# Reading a nanobody interface, side chain by side chain

The target was a winged helix-turn-helix domain-containing protein.

Target sequence: MNGYYVLPILHEDRLIGRIDPKMDRKTGVLHINNIYHEKDASMTHRTGKQIASAIEDLGMFLGAKKIETPRTVPEGWRKALKEL

Starting nanobody, numbered sequentially along the chain: QVQLQESGGGLVQAGGSLRLSCAASGSTFSSYGMGWYRQAPGKQRELVAHSLSDDYIDYADSVKGRFTISRDNAKNTVYLQMNSLKPEDTAVYYCNALDPYNIGRPRNYWGQGTQVTVSS

A model of the two together, with the target as the first chain:
Amino acid sequence: MNGYYVLPILHEDRLIGRIDPKMDRKTGVLHINNIYHEKDASMTHRTGKQIASAIEDLGMFLGAKKIETPRTVPEGWRKALKEL
Amino acid sequence: QVQLQESGGGLVQAGGSLRLSCAASGSTFSSYGMGWYRQAPGKQRELVAHSLSDDYIDYADSVKGRFTISRDNAKNTVYLQMNSLKPEDTAVYYCNALDPYNIGRPRNYWGQGTQVTVSS
């Protein structure tokens, strides 16, 4: 992805986290290399599901066949992100 | 909320050209991913072209070299220039916008579609 390696995650226009997506066009895999949270971000399962949905939407937009998440993710979002 | 309005479709002979436009309203779309999809009768909707940024543009293999996506951020408009049209390009063309940043609200927006018919 040219230009930016880290994309902000906003909830109601407030920064809550950042992701590092990289689309591998040869394999069709969208790699989320890192997922970071801001200090005061909501660490709920509901927020995790919303982030997972946003990543899925990005994958669909980019034509990804598969989405891979990093092994280490913010704890409060981990369960939702594993279900991607 | 973003609203999308396509225009520029029509009937054209094979080998001809058309320029589709998609005007966005309700929000500034400069940070949005923008794309064009098409759906022929009895077929699934398929990606034609998308742009996440000025430097991140991709095309379906079937249209590479013939179609060009571009955008005019000052007018909140995305374009699809279609050259060397073939009968197999006949479809309803849909504009799509993705807000890649915000969660907890609708992120995907679709236009109503514009018909492109390419006659032999």

Every structure and binding outcome here is a prediction drawn from a modeled interface, not a measurement.

## The CDR loops and the target helix bearing D57 and F61

When L52W and L98P were introduced into the starting design, our first incumbent, predicted binding declined sharply. Both leucines had rested against target F61, with L98 also reaching target D57 and L58, and the mutant could not be placed with confidence. Tryptophan may have crowded the site, or proline may have distorted CDR3.

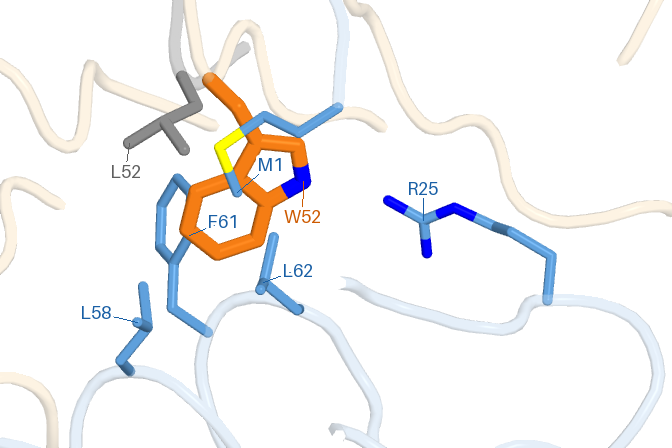
L52W overlaid on the earlier pose near target L58, F61 and L62, with the old side chain gray, the new one orange and target residues blue. Each close-up shows one of several predicted models, with close polar atoms joined by dashes; the text follows the consensus of the predictions, so the two can differ.

Carrying G33M and D55Y, the binder was predicted to bind worse than the incumbent. G33 in CDR1 had only grazed target F61, as D55 in CDR2 had target N2. No reliable binding mode emerged, perhaps because one of the larger side chains lacked room.

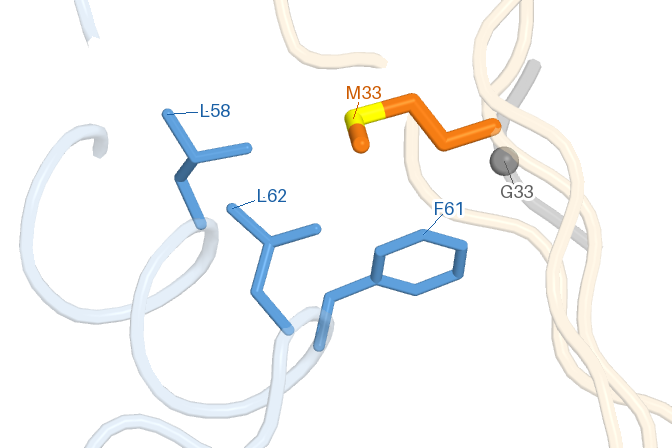
G33M beside target L58, F61 and L62.

R107V came next, and it lowered predicted binding. This CDR3 arginine had lain against target A54 and formed a salt bridge with target D57. Valine has neither the reach nor the charge for that bridge, which may be why the mutant's placement became uncertain.

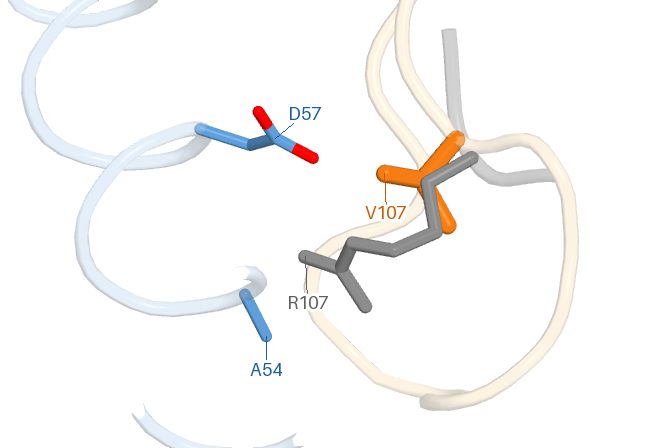
R107V facing target A54 and D57.

The computed effect of G35L with R107I on binding was negative. Binder G35 had only brushed target F61, and the mutant found no convincing pose. Isoleucine cannot pair with target D57 either, though the added leucine may share the blame.

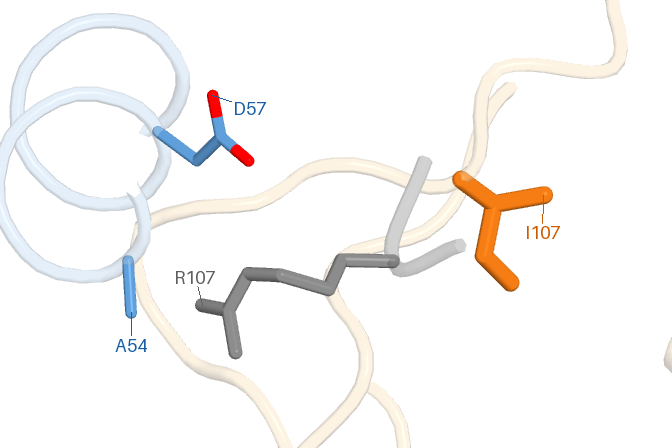
R107I overlaid on the earlier pose, with target A54 and D57.

In silico, the D58L mutant's affinity declined relative to the incumbent. Binder D58, in CDR2, had made a salt bridge with target R25, and with leucine there the model settled on no clear complex. That target loop seems to prefer a charged partner to a greasy one.

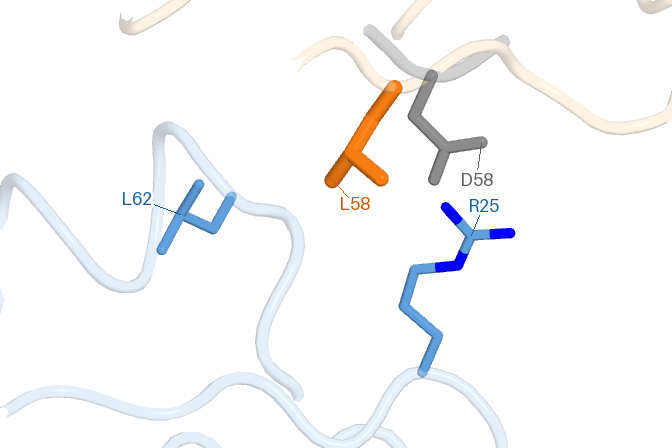
D58L near target R25 and L62.

Together, G33Y and R107S compromised predicted affinity. They put a large ring where glycine had skimmed target F61 and removed the arginine that paired with target D57, leaving no trustworthy pose. Either could explain the result, so the starting design remained the incumbent with both residues intact.

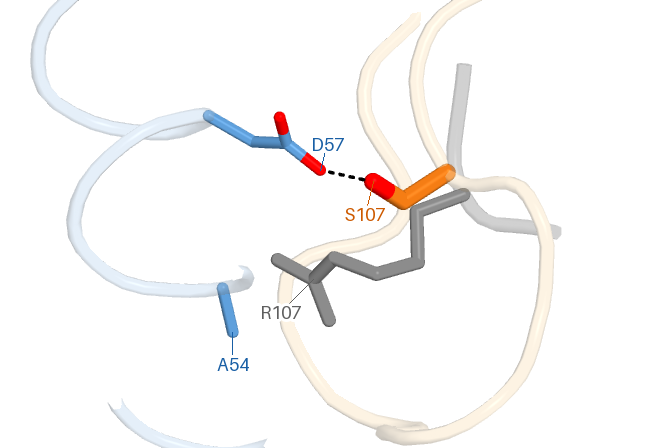
R107S opposite target A54 and D57.

## CDR2 and its surroundings, near target Y5 and L62

When Y56M was introduced, predicted binding held steady. The CDR2 tyrosine had made only glancing contact with target M23, R25 and L62, whereas methionine settled against target Y5 and L62. The closer packing brought no clear benefit, and the change was not kept.

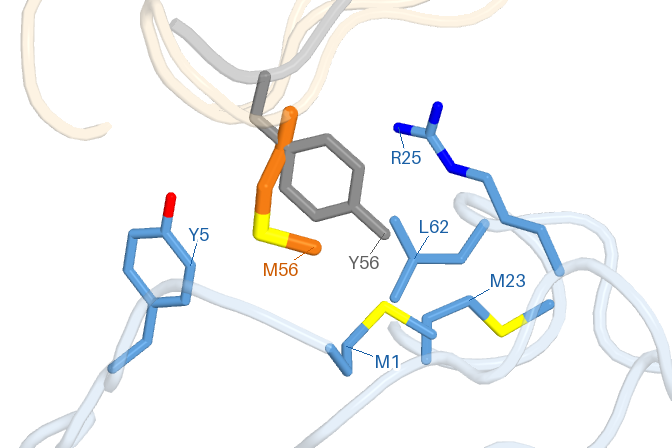
Y56M among target Y5, M23, R25 and L62.

Carrying H50I and P100A, the binder was predicted to bind better and became the incumbent. I50 kept the histidine's packing against target F61 and L62 but gave up its hydrogen bond to the F61 backbone. The binder's framework stepped in, with Y37 bonding to that backbone and L47 meeting target L62. In CDR3, A100 lightly touched target L7 and P8, where proline had made no lasting contact. Isoleucine may suit the hydrophobic patch, and alanine may relax the loop, but neither was tested alone.

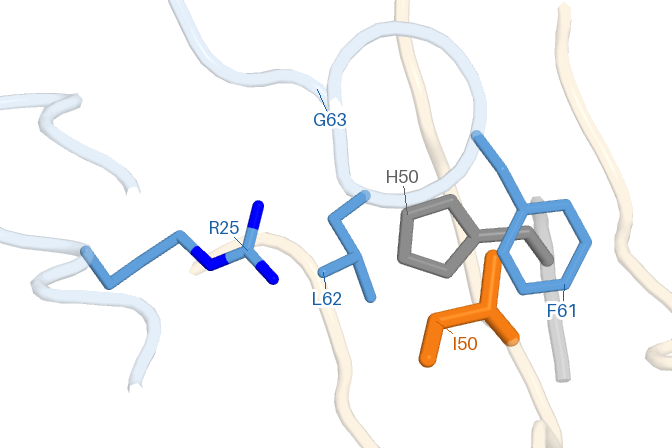
H50I with target R25, F61, L62 and G63.

On this new background, Y56F lowered predicted binding. Both rings lay against target Y5, while elsewhere binder R107 lost a hydrogen bond to target S53. The missing hydroxyl is a doubtful explanation, since methionine also lacks it and had been tolerated earlier. The local contacts did not account for the decline.

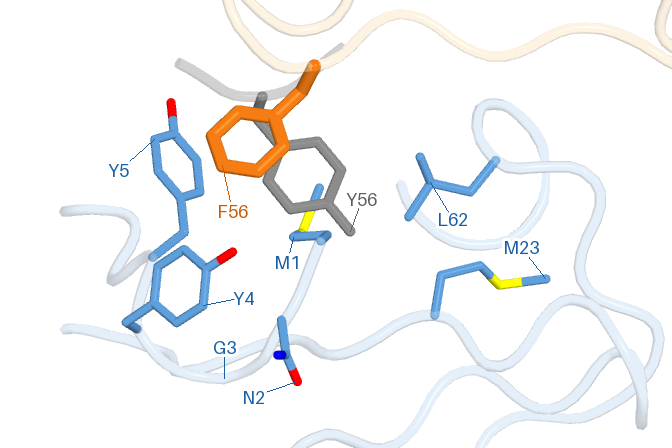
Y56F near target Y5, M23 and L62.

The modeled effect of F29I on binding was positive, and the change was carried forward. Neither side chain at this CDR1 position made steady contact with the target. An indirect effect on loop shape is possible, but the contacts offered no explanation.

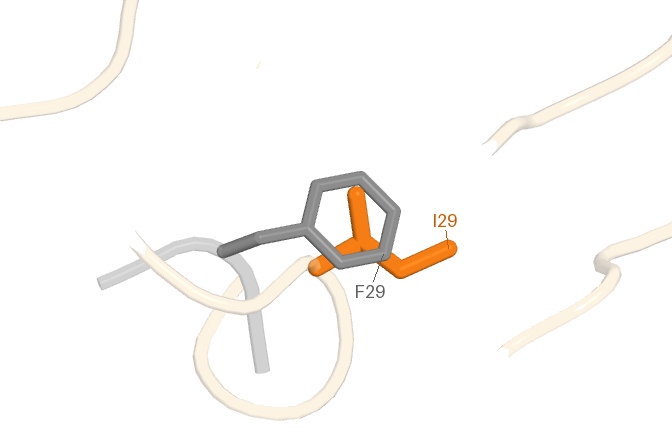
F29I, with no target residue close enough to draw.

In silico, the S53A mutant's affinity was on par with the incumbent, which stayed in place. Serine and alanine both sat against target Y5, suggesting that the binder's hydroxyl contributed little here.

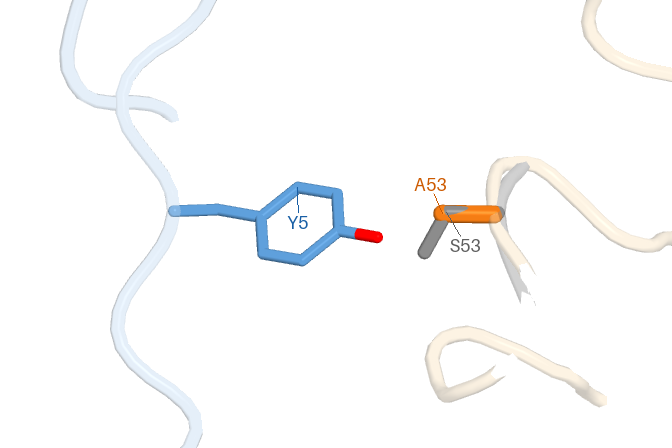
S53A next to target Y5.

## CDR3 and the target strand around L10

The Y101H change left predicted affinity about the same and was not adopted. Histidine preserved the backbone-to-backbone hydrogen bond with target L10 and the packing against target P8 and L10. It lost target L7 but gained a hydrogen bond to the P8 backbone. Elsewhere, binder Y56 picked up target M1 and binder I103 let go of target I9, so the trades may have canceled out.

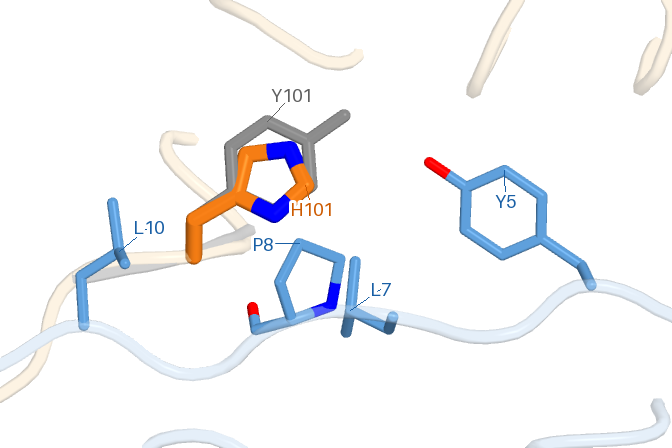
Y101H alongside target Y5, L7, P8 and L10.

When Y101M was introduced, predicted binding improved, making this mutant the incumbent. Methionine kept the L10 backbone bond and the contact with target L7, but exchanged packing against P8 and L10 for target I9, I19, A54 and I55. Its flexible, nonpolar chain appears to have fitted a hydrophobic pocket between the target's strands and helix. Among other shifts, binder Y56 gained a hydrogen bond to the backbone of target M23 while losing touch with target L62.

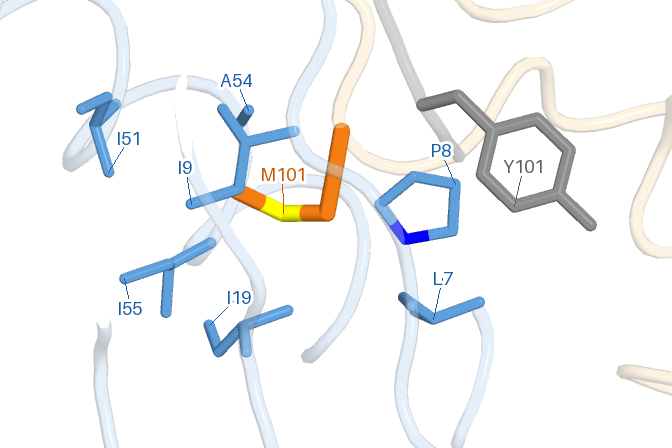
Y101M among target L7, I9, I19, A54 and I55.

Carrying I50H and M101F, the binder was predicted to bind far worse than the incumbent. Phenylalanine reached all of methionine's partners plus target L58. The restored histidine hydrogen-bonded to target R25 and the F61 backbone, but binder Y37 lost its own bond to that backbone and binder L47 parted from target L62. A rigid ring may have strained the pocket, or the framework contacts may have been worth more than their replacements. Either way, new contacts did not guarantee a better design.

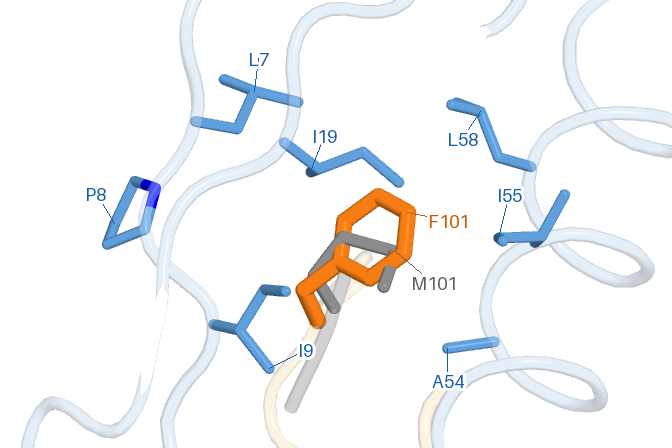
M101F with target L7, I9, I19, A54, I55 and L58.

## Target F61 and the neighboring surfaces

On its own, G33V lowered predicted binding steeply. Valine pressed against target F61, which glycine had hardly reached, and binder N96 joined it there. Binder L52 gained a backbone hydrogen bond to target Y5 but lost target L58 and F61, and binder L47 lost target L62. Glycine's value probably lay in leaving room for its neighbors to pack.

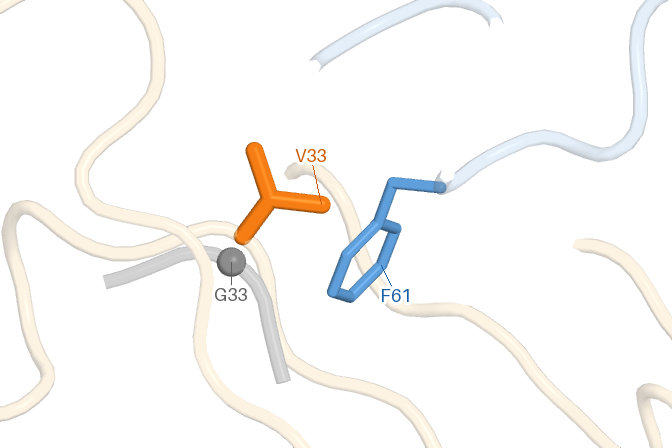
G33V beside target F61.

The computed effect of M101W on binding was strongly negative. Tryptophan retained the backbone bond to target L10 but lay against target L7 and P8, giving up I9, I19, A54 and I55. It was probably too bulky for the pocket, and a regained hydrogen bond from binder N102 to the backbone of target D13 did not compensate.

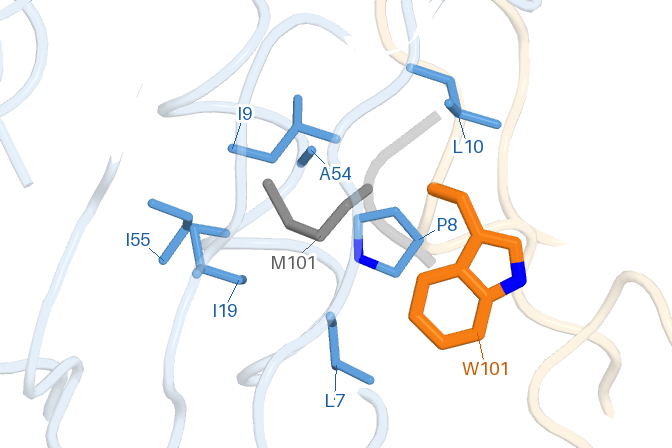
M101W near target L7, P8, I9, L10 and I19.

In silico, the D55N mutant's affinity roughly matched the incumbent's, and aspartate stayed. Neither residue engaged the target consistently, which may be why removing this CDR2 charge mattered little.

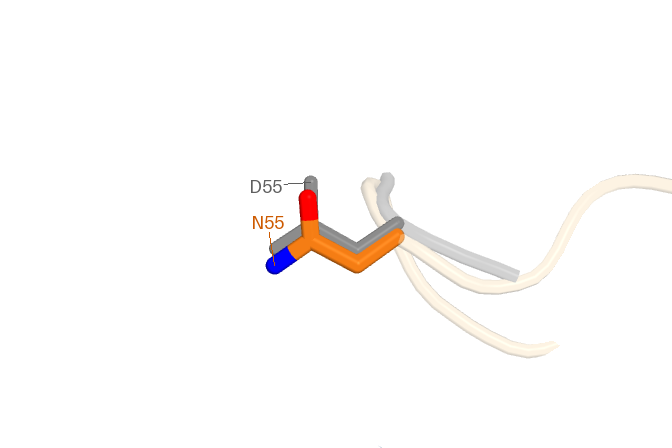
D55N, with no target residue near enough to show.

The pair G33S and I50F compromised predicted affinity and was set aside. Serine leaned on target F61, and phenylalanine met target F61 and L62 as isoleucine had, but binder L52 lost target L58. That loss echoed G33V and suggests crowding, although either larger side chain could have caused it.

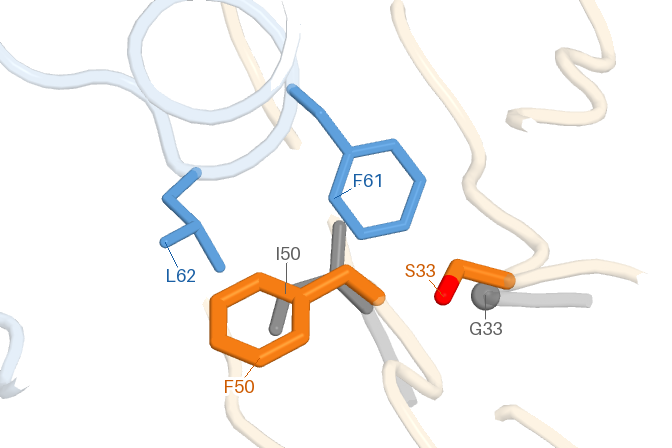
I50F and G33S with target F61 and L62.

## The interface as a whole

The best design carried F29I, H50I, P100A and Y101M. It was predicted to bind far better than the starting nanobody, with a confidently modeled interface.

Final sequence: QVQLQESGGGLVQAGGSLRLSCAASGSTISSYGMGWYRQAPGKQRELVAISLSDDYIDYADSVKGRFTISRDNAKNTVYLQMNSLKPEDTAVYYCNALDAMNIGRPRNYWGQGTQVTVSS

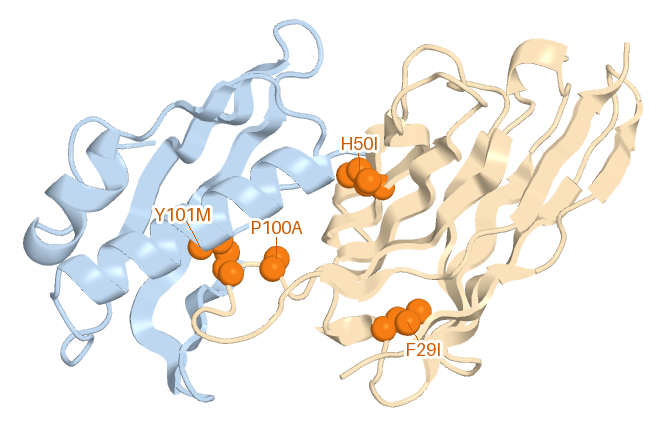
The final complex, with the target pale blue, the binder pale orange and side chains that differ from the start as orange spheres.

The predictions favor a hydrophobic center with little spare room. Binder Y37, L47, I50, L52 and L98 gathered around target L58, F61 and L62, with Y37 also bonding to the F61 backbone. Medium-sized aliphatic side chains at 50, 52 and 98 look suitable, although those positions were only changed in pairs. Nearby, binder Y56 covered target Y5 and bonded to the backbone of target M23.

In CDR3, they favor backbone pairing of binder residues 101 and 103 with target L10. Flexible methionine did best at 101, reaching between strand and helix, while I103 supplied packing against target H11, I16, Q50 and I51. Around this center they favor complementary charges: binder D58 for target R25, and binder R107 for target D57. Binder R105 also paired with target D13 but was never varied.

The predictions argue against replacing binder D58 or R107 with uncharged residues, enlarging G33, or placing phenylalanine at 56 or tryptophan at 101. Against this target, they favor side chains that fit the available space without displacing their neighbors.